The target is cytochrome b5 from Neocallimastigaceae.

Target sequence: MEKQNFNNKTNDTEEKKKLKKKYNNKNHSVISTFFKLLLHGVIFYFSASYLITNTFSWGKKFPNWRRYIPRKELTFTEKELAEYDGTDPSKPIYLSCKGNVYDVTKGAHFYGPGAGYHLFAGRDSSRALATGCLTDEKHWTHDLRGLDENQLSIIDSWDKFWKNNNQYFYVGKLIYDPIDPNTEPPEDCEIAKKAKKRLQENKEFGKDPSLSNLIGSFM

Starting binder sequence: MSKKEEKEEDIKIIEELLKIAEGKLKFLKDQLDDDTDDTEMKQLIKNMEKNIKKVKKYLKKLKK

Predicted structure:
């Protein structure tokens, strides 16, 4: 009777171990299968992106993570800002629009030395944005005197562009050198002068609204 | 200047303006991709494209 009870207790213990092992194996199999499916889905997603677009991001640029880091707002003079024109590769590239300074280092292929829009690096060239006179250094200034509402609106659009671009971020304010009120605003660049002259001299030239609008976006 | 010379000067001015405008358009398009959520700048691009197309049509008429 005791020997028989000992054997029954041993058999019950082995049966409990067998059930516990089966339960654990079932739970591990379900969890393992879930993570395997998740992993294969992730691998497939990025593999498909690479095969289709030659990127892991479906052809999209990742946002600059520095946009989302809190930072102290800096203040620059025009001389200080000029140090960030990309000629020193250990420094970021900054530009100013409407006195708002943006880090555009990720755009070095546009703003770096020898690049097509290097005129914006290390300065506020808001006037050139409005007038389209990008090659006239007299327009590489924050002097907006004499500009109309359409031209000021163009500057606002560019400020919003740099503010909202996911590659760039705001770093601070530019303190302008004062504009001497006894000076005239920069004169128009040569192509703008030629276009304005022809608008005045030729009524047919000036009456085409598409051409007038194009010239206006320069001015 | 003769009328012919004025027309040739006007053509040169328009061609230079178009070259610069197309350069600005290319730069703006290069900065904006499809996932950029800047509807104001995308509308500016669309308006610039439309205006350039119309000016090119005018230039063609002027060259006839």
């Amino acid at each position: 009777m005791e020997k028989q009870n000992f054997n029954n207790k041993t058999n019950d213990t082995e049966e409990k171990k067998k059930l516990k092992k089966k339960y654990n194996n079932k739970n591990h199999s379900v969890i393992s299968t879930f993570f395997k499916l998740l992993l294969h889905g992730v691998i497939f997603y990025f593999s498909a992106s690479y095969l289709i677009t030659n990127t892991f991001s479906w052809g999209k640029k990742f946002p600059n993570w520095r946009r989302y880091i809190p930072r102290k707002e800096l203040t620059f003079t025009e001389k200080e800002l000029a140090e960030y024109d990309g000629t020193d590769p250990s420094k970021p590239i900054y530009l100013s629009c409407k006195g708002n300074v943006y880090d555009v280092t990720k755009g070095a292929h546009f703003y770096g030395p020898g690049a097509g829009y290097h005129l914006f690096a290390g300065r506020d060239s808001s006037r050139a944005l409005a007038t389209g006179c990008l090659t006239d250094e007299k327009h590489w200034t924050h002097d907006l005197r004499g500009l109309d509402e359409n031209q000021l609106s163009i500057i606002d659009s560019w400020d919003k562009f740099w503010k909202n671009n996911n590659q760039y971020f705001y770093v601070g304010k530019l303190i302008y050198d004062p504009i001497d009120p006894n000076t005239e605003p920069p004169e128009d660049c040569e192509i703008a002068k030629k276009a304005k002259k022809r608008l005045q001299e030729n009524k047919e030239f000036g009456k085409d609204p598409s051409l007038s609008n194009l010239i206006g976006s320069f001015m | 200047m003769s009328k012919k010379e004025e027309k040739e000067e006007d053509i040169k001015i328009i061609e230079e303006l178009l070259k610069i405008a197309e350069g600005k358009l290319k730069f703006l398009k290069d900065q904006l991709d499809d996932d950029t959520d800047d509807t104001e700048m995308k509308q500016l691009i669309k308006n610039m494209e439309k205006n350039i197309k119309k000016v090119k049509k005018y230039l063609k008429k002027l060259k006839k």

All structures and binding effects described here were computed rather than observed in experiments.

## Variant 1: Q31L+E40D

Q31L+E40D in the binder had a neutral influence on predicted binding. Leucine gave up glutamine's hydrogen bond to target Y168, but stayed against target F110 and F161 and reached W158, perhaps an even trade. The shorter D40 preserved the salt bridge to target K160. The starting design remained the current lead.

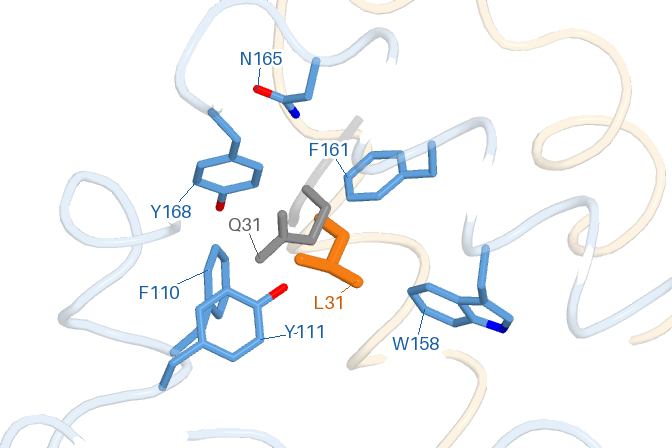
Q31L near target F110, W158, F161 and Y168, with the old side chain gray, the new one orange and target residues blue. Each close-up shows one of several predicted models, with close polar atoms joined by dashes; a bond that most other predictions lack is treated as absent in the text.

## Variant 2: D10N

D10N likely left the binder neither tighter nor looser. In the first helix, D10 had formed a salt bridge with target R198 and a hydrogen bond with N202. Neutral asparagine instead hydrogen-bonded to R198 and still touched target F205, suggesting that the charge was dispensable. The swap was set aside.

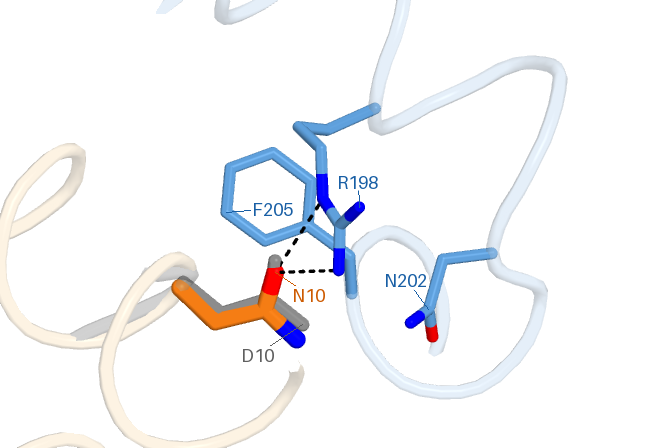
D10N beside target R198, N202 and F205.

## Variant 3: I13V

With I13V, predicted target engagement was comparable to the current lead's. Isoleucine had rested against target K194, A195 and R198, whereas the smaller valine reached only A195. The extra reach apparently mattered little, and I13 stayed.

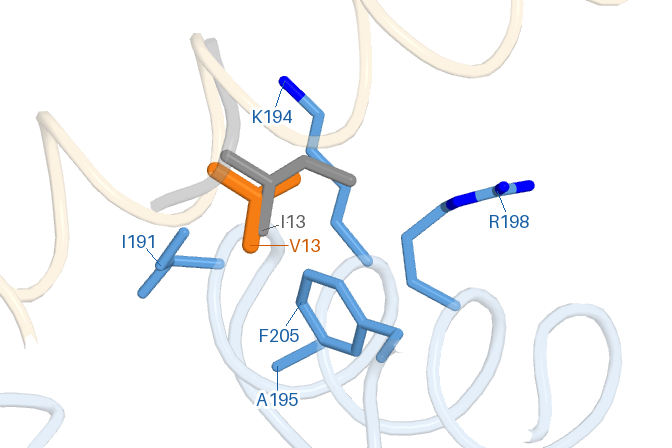
I13V near target K194, A195 and R198.

## Variant 4: D10N+L28I

The model estimated that D10N+L28I boosted binding, and this became the current lead. N10 behaved as before, while binder E6 and E9 gained contacts around target R198 and N202. Since D10N alone had been neutral, the gain points to L28I, at least alongside N10. Both leucine and isoleucine lay against target W158, however, so the contacts offered no clear explanation.

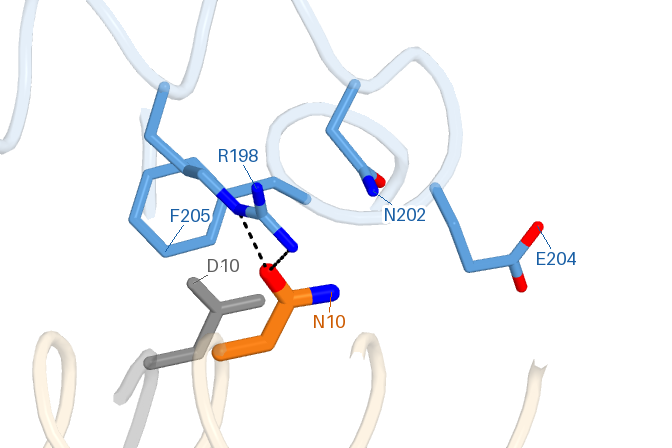
D10N among target R198, N202, E204 and F205.

## Variant 5: L18F+I28T+D30S+D38L

L18F+I28T+D30S+D38L strongly disfavored predicted binding and was dropped. The binder could not be placed reliably, leaving no new contacts to read. In the current lead, I28 had touched target W158 and D30 had hydrogen-bonded to target Y117, while L18 and D38 only grazed the target. A more polar residue against W158 may have hurt, but no swap could be singled out.

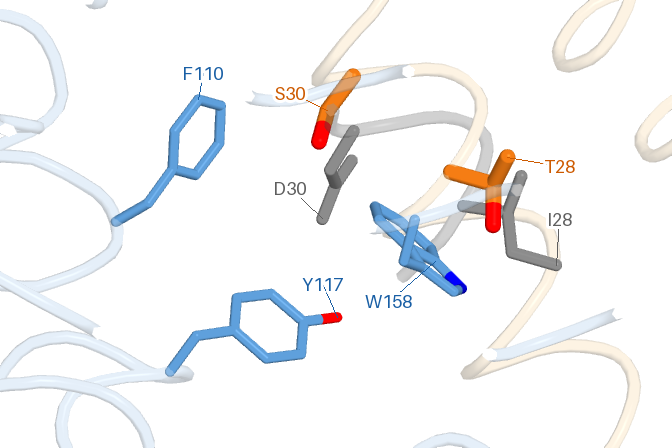
D30S and I28T with target F110, Y117 and W158.

## Variant 6: E9R+D33E+V55D+Y58L

E9R+D33E+V55D+Y58L likely made the binder looser and was not kept. R9 brought a positive charge close to target R198. In the second helix, V55 had nestled against target S210, L211 and L214; aspartate retained only L214, though it hydrogen-bonded to S217. L58 lost tyrosine's hydrogen bond to the backbone of target E204, and E33 had no lasting contact. Repulsion and a charge on a hydrophobic patch were both plausible costs.

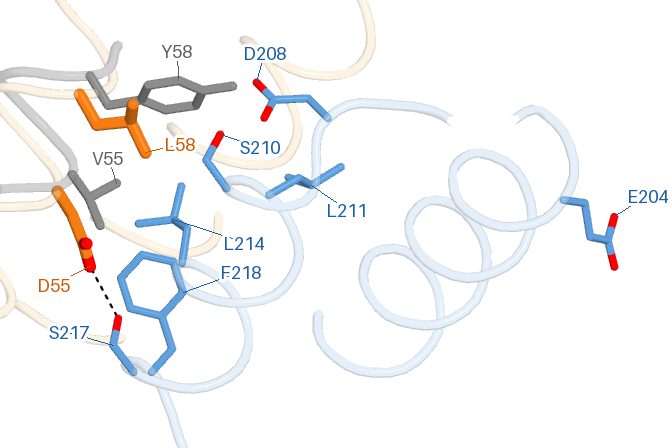
V55D and Y58L near target E204, S210, L211, L214 and S217.

## Variant 7: I20A

I20A improved predicted target engagement and joined the current lead. Isoleucine had touched target I191 and F218. Alanine kept only F218, while binder E16 gained a salt bridge to target K194. Removing bulk may have let the helix settle more comfortably, so a lost contact need not be a cost.

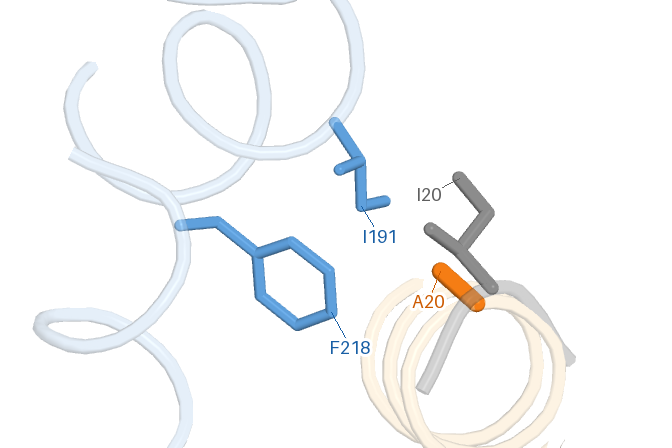
I20A beside target I191 and F218.

## Variant 8: Q31P

By the model's estimate, Q31P diminished binding, so glutamine stayed. Proline still touched target F110 and W158 and reached Y117, but lost F161 and the hydrogen bond that Q31 had made to Y111 in the current lead. Proline also lacks the backbone NH that a helix uses for hydrogen bonding, so local distortion may have contributed.

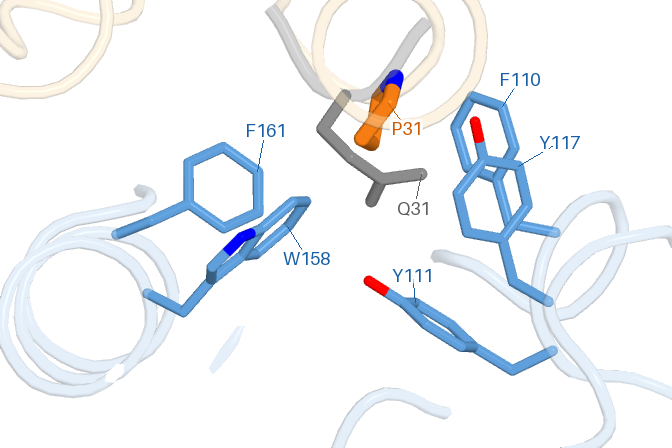
Q31P among target F110, Y111, Y117, W158 and F161.

## Variant 9: E16I+L18P+N51A+Y58G

E16I+L18P+N51A+Y58G weighed heavily against predicted binding and was discarded. I16 could not keep the salt bridge to target K194, G58 lost tyrosine's contact with target D208, and A51 met target I215 as the binder shifted position. P18 made no lasting contact. With proline in one helix and flexible glycine in the other, the fold itself may have suffered.

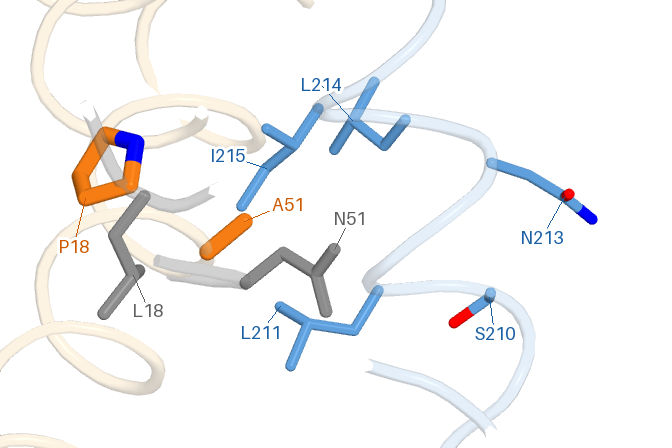
N51A and L18P near target S210, N213, L214 and I215.

## Variant 10: K24Y+Q31M+D34M+M48L

K24Y+Q31M+D34M+M48L likely made the binder tighter, and all were carried forward. Y24 kept lysine's contacts with target G132 and F218 and added L134. It also exchanged a hydrogen bond to the target's S217 backbone for bonds to W158 and the L129 backbone. M31 spread across target F110, Y111, Y117, W158 and F161.

Positions 34 and 48 had lacked stable contacts, but M34 now lay against target H109, F110, Q167 and Y168, and L48 reached target F218. Flexible, nonpolar methionine can mold itself to aromatic rings, which may have helped, though the credit belonged to the set.

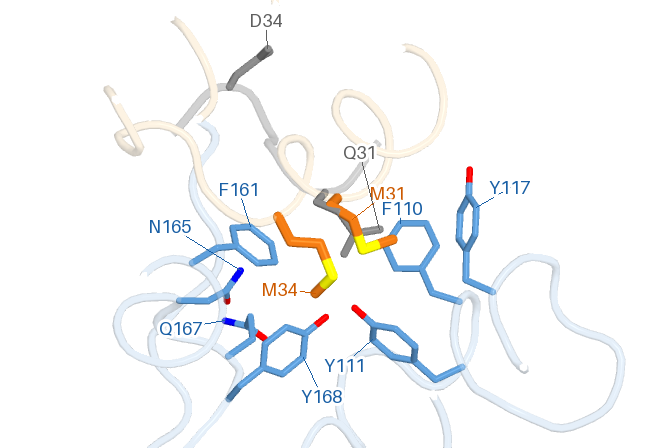
Q31M and D34M among target F110, Y111, Y117, F161, Q167 and Y168.

## Variant 11: D30Y+D37A

Predicted target engagement fell with D30Y+D37A, leaving the current lead unchanged. D30 had hydrogen-bonded to target Y117, whereas tyrosine bonded to Y168 and touched F161. Binder M31 also lost target Y117, and binder Y24 lost its bond to target W158. Loop position 37 had no consistent contact either way, so the larger ring may have unsettled its neighbors.

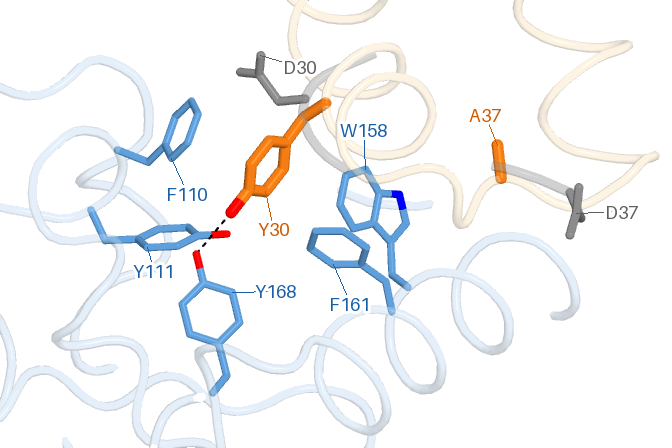
D30Y and D37A with target F110, F161 and Y168, the old binder laid onto the new pose.

## Variant 12: I13Q+F27L+D30L+M41W

The model estimated that I13Q+F27L+D30L+M41W sharply diminished binding, and the set was dropped. No dependable pose emerged. In the current lead, F27 had sat among target Y117, F120, L129, L134 and W158, a pocket that leucine might fill poorly. L30 could not hydrogen-bond to target Y117, Q13 added polarity beside target F205, and W41 added bulk where methionine had met target S157 and W158. Any of these could have contributed.

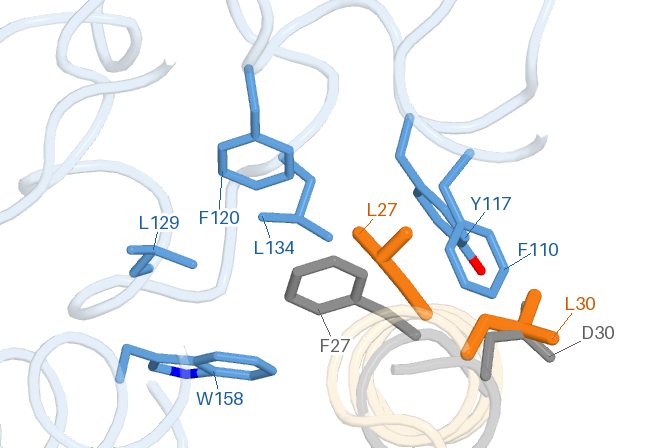
F27L and D30L near target Y117, F120, L129 and W158, the variant laid onto the earlier design's pose.

## Variant 13: Y24K+M31P

Y24K+M31P strongly disfavored binding in the prediction and was not adopted. Lysine regained its bond to the target's S217 backbone, but lost F218 and tyrosine's bonds to L129 and W158. Of the target aromatics that M31 had covered, proline retained only F161. The decline exceeded that seen with Q31P, consistent with Y24, M31 or both having become important.

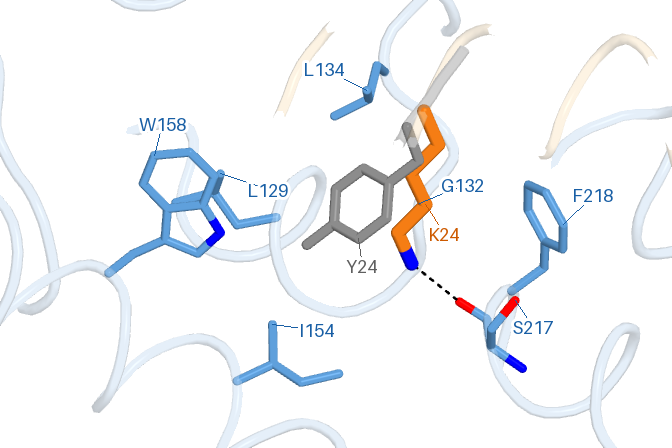
Y24K among target L129, G132, L134, W158, S217 and F218.

## Variant 14: N10L+F27Y+M34S+N51Y

N10L+F27Y+M34S+N51Y likely loosened binding and was set aside. L10 lost the hydrogen bonds to target R198 and N202, and the short S34 gave up the whole patch that methionine had covered. Y27 gained a hydrogen bond to target Y111 but lost L129, while Y51 traded target N213 for S217 and F218. The new contacts apparently did not repay the losses.

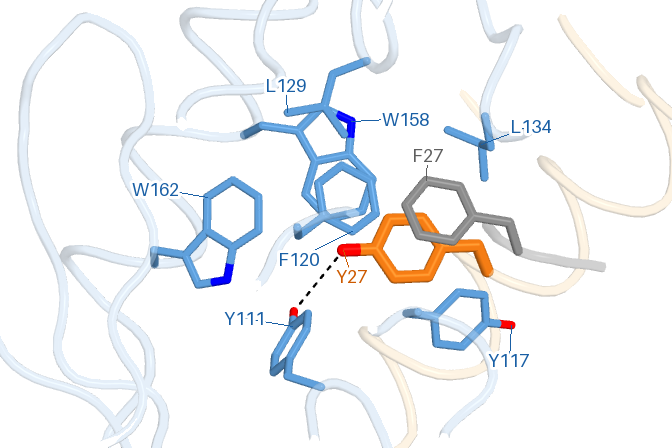
F27Y among target Y111, Y117, F120, L129 and W158.

## Variant 15: E16D+L48Q

With E16D+L48Q, predicted target engagement was about the same, and the current lead stood. D16 still touched target I191 but lost the salt bridge to K194, and Q48 lost target F218. Neither contact seemed essential, although a new salt bridge between binder E9 and target R198 may have compensated.

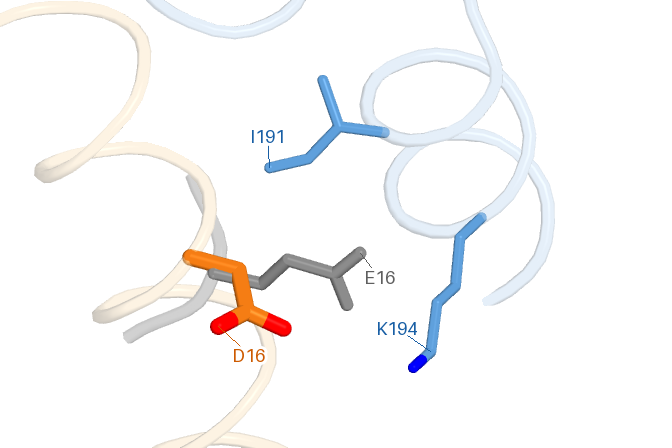
E16D beside target I191 and K194.

## Variant 16: I28L+M31L+E40T+V55K

The model estimated that I28L+M31L+E40T+V55K diminished binding, so it was not kept. L28 still touched target W158, but L31 lost target F161, and T40 lost the salt bridge to target K160. K55 left target S210 and L211 and hydrogen-bonded to the L214 backbone. The binder also shifted, making it hard to apportion the loss.

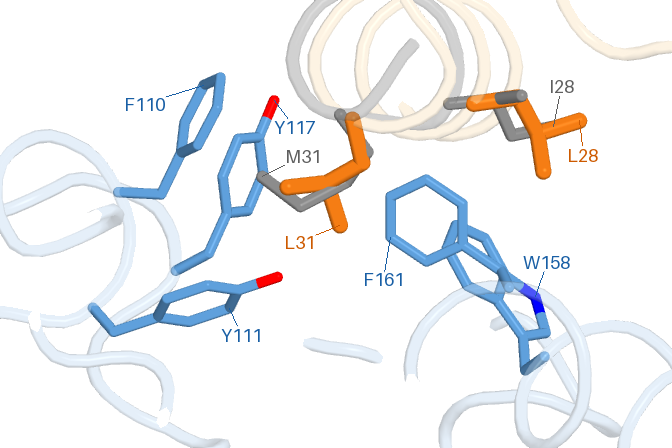
M31L and I28L among target F110, Y111, Y117, W158 and F161.

## The final design

Variant 10 was the best design, carrying D10N+I20A+K24Y+L28I+Q31M+D34M+M48L. Its predicted binding was far better than the starting design's, and its interface was modelled with confidence.

Final binder sequence: MSKKEEKEENIKIIEELLKAAEGYLKFIKDMLDMDTDDTEMKQLIKNLEKNIKKVKKYLKKLKK

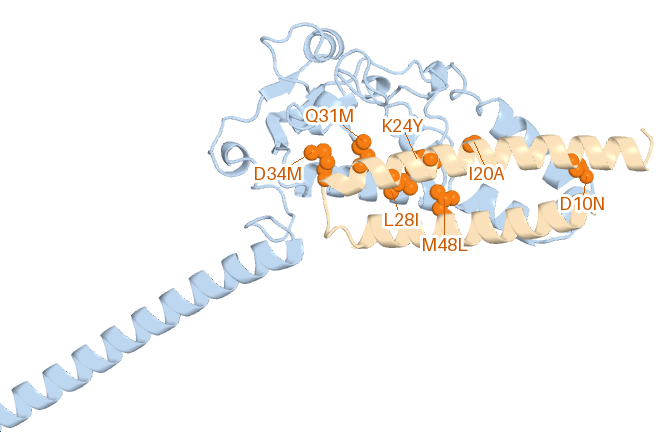
The final complex, with the target pale blue, the binder pale orange and side chains that differ from the start as orange spheres.

## What this target wants

The predictions favor broad hydrophobic coverage of the target's aromatic surface around F110, Y111, Y117, W158 and F161. The binder's first helix supplied this with phenylalanine at 27, isoleucine at 28 and methionines at 31 and 34, supported by hydrogen bonds from tyrosine at 24 and aspartate at 30. Most of these preferences came from combined swaps, so they remain tentative individually.

Around target F205, L211, L214 and F218, the favored design used nonpolar binder residues I14, L17, A21 and V55, with small alanine preferred to isoleucine at 20. Polar contacts lined the edges: binder position 10 accepted asparagine or aspartate beside target R198, and 40 accepted either acidic residue beside target K160. Binder positions 13, 16 and 48 tolerated some change.

The predictions argue against proline within the helices, most clearly at 31. Less directly, they discourage a charge at 55, a positive residue at 9 facing target R198, replacing D30 or F27, and shortening M34.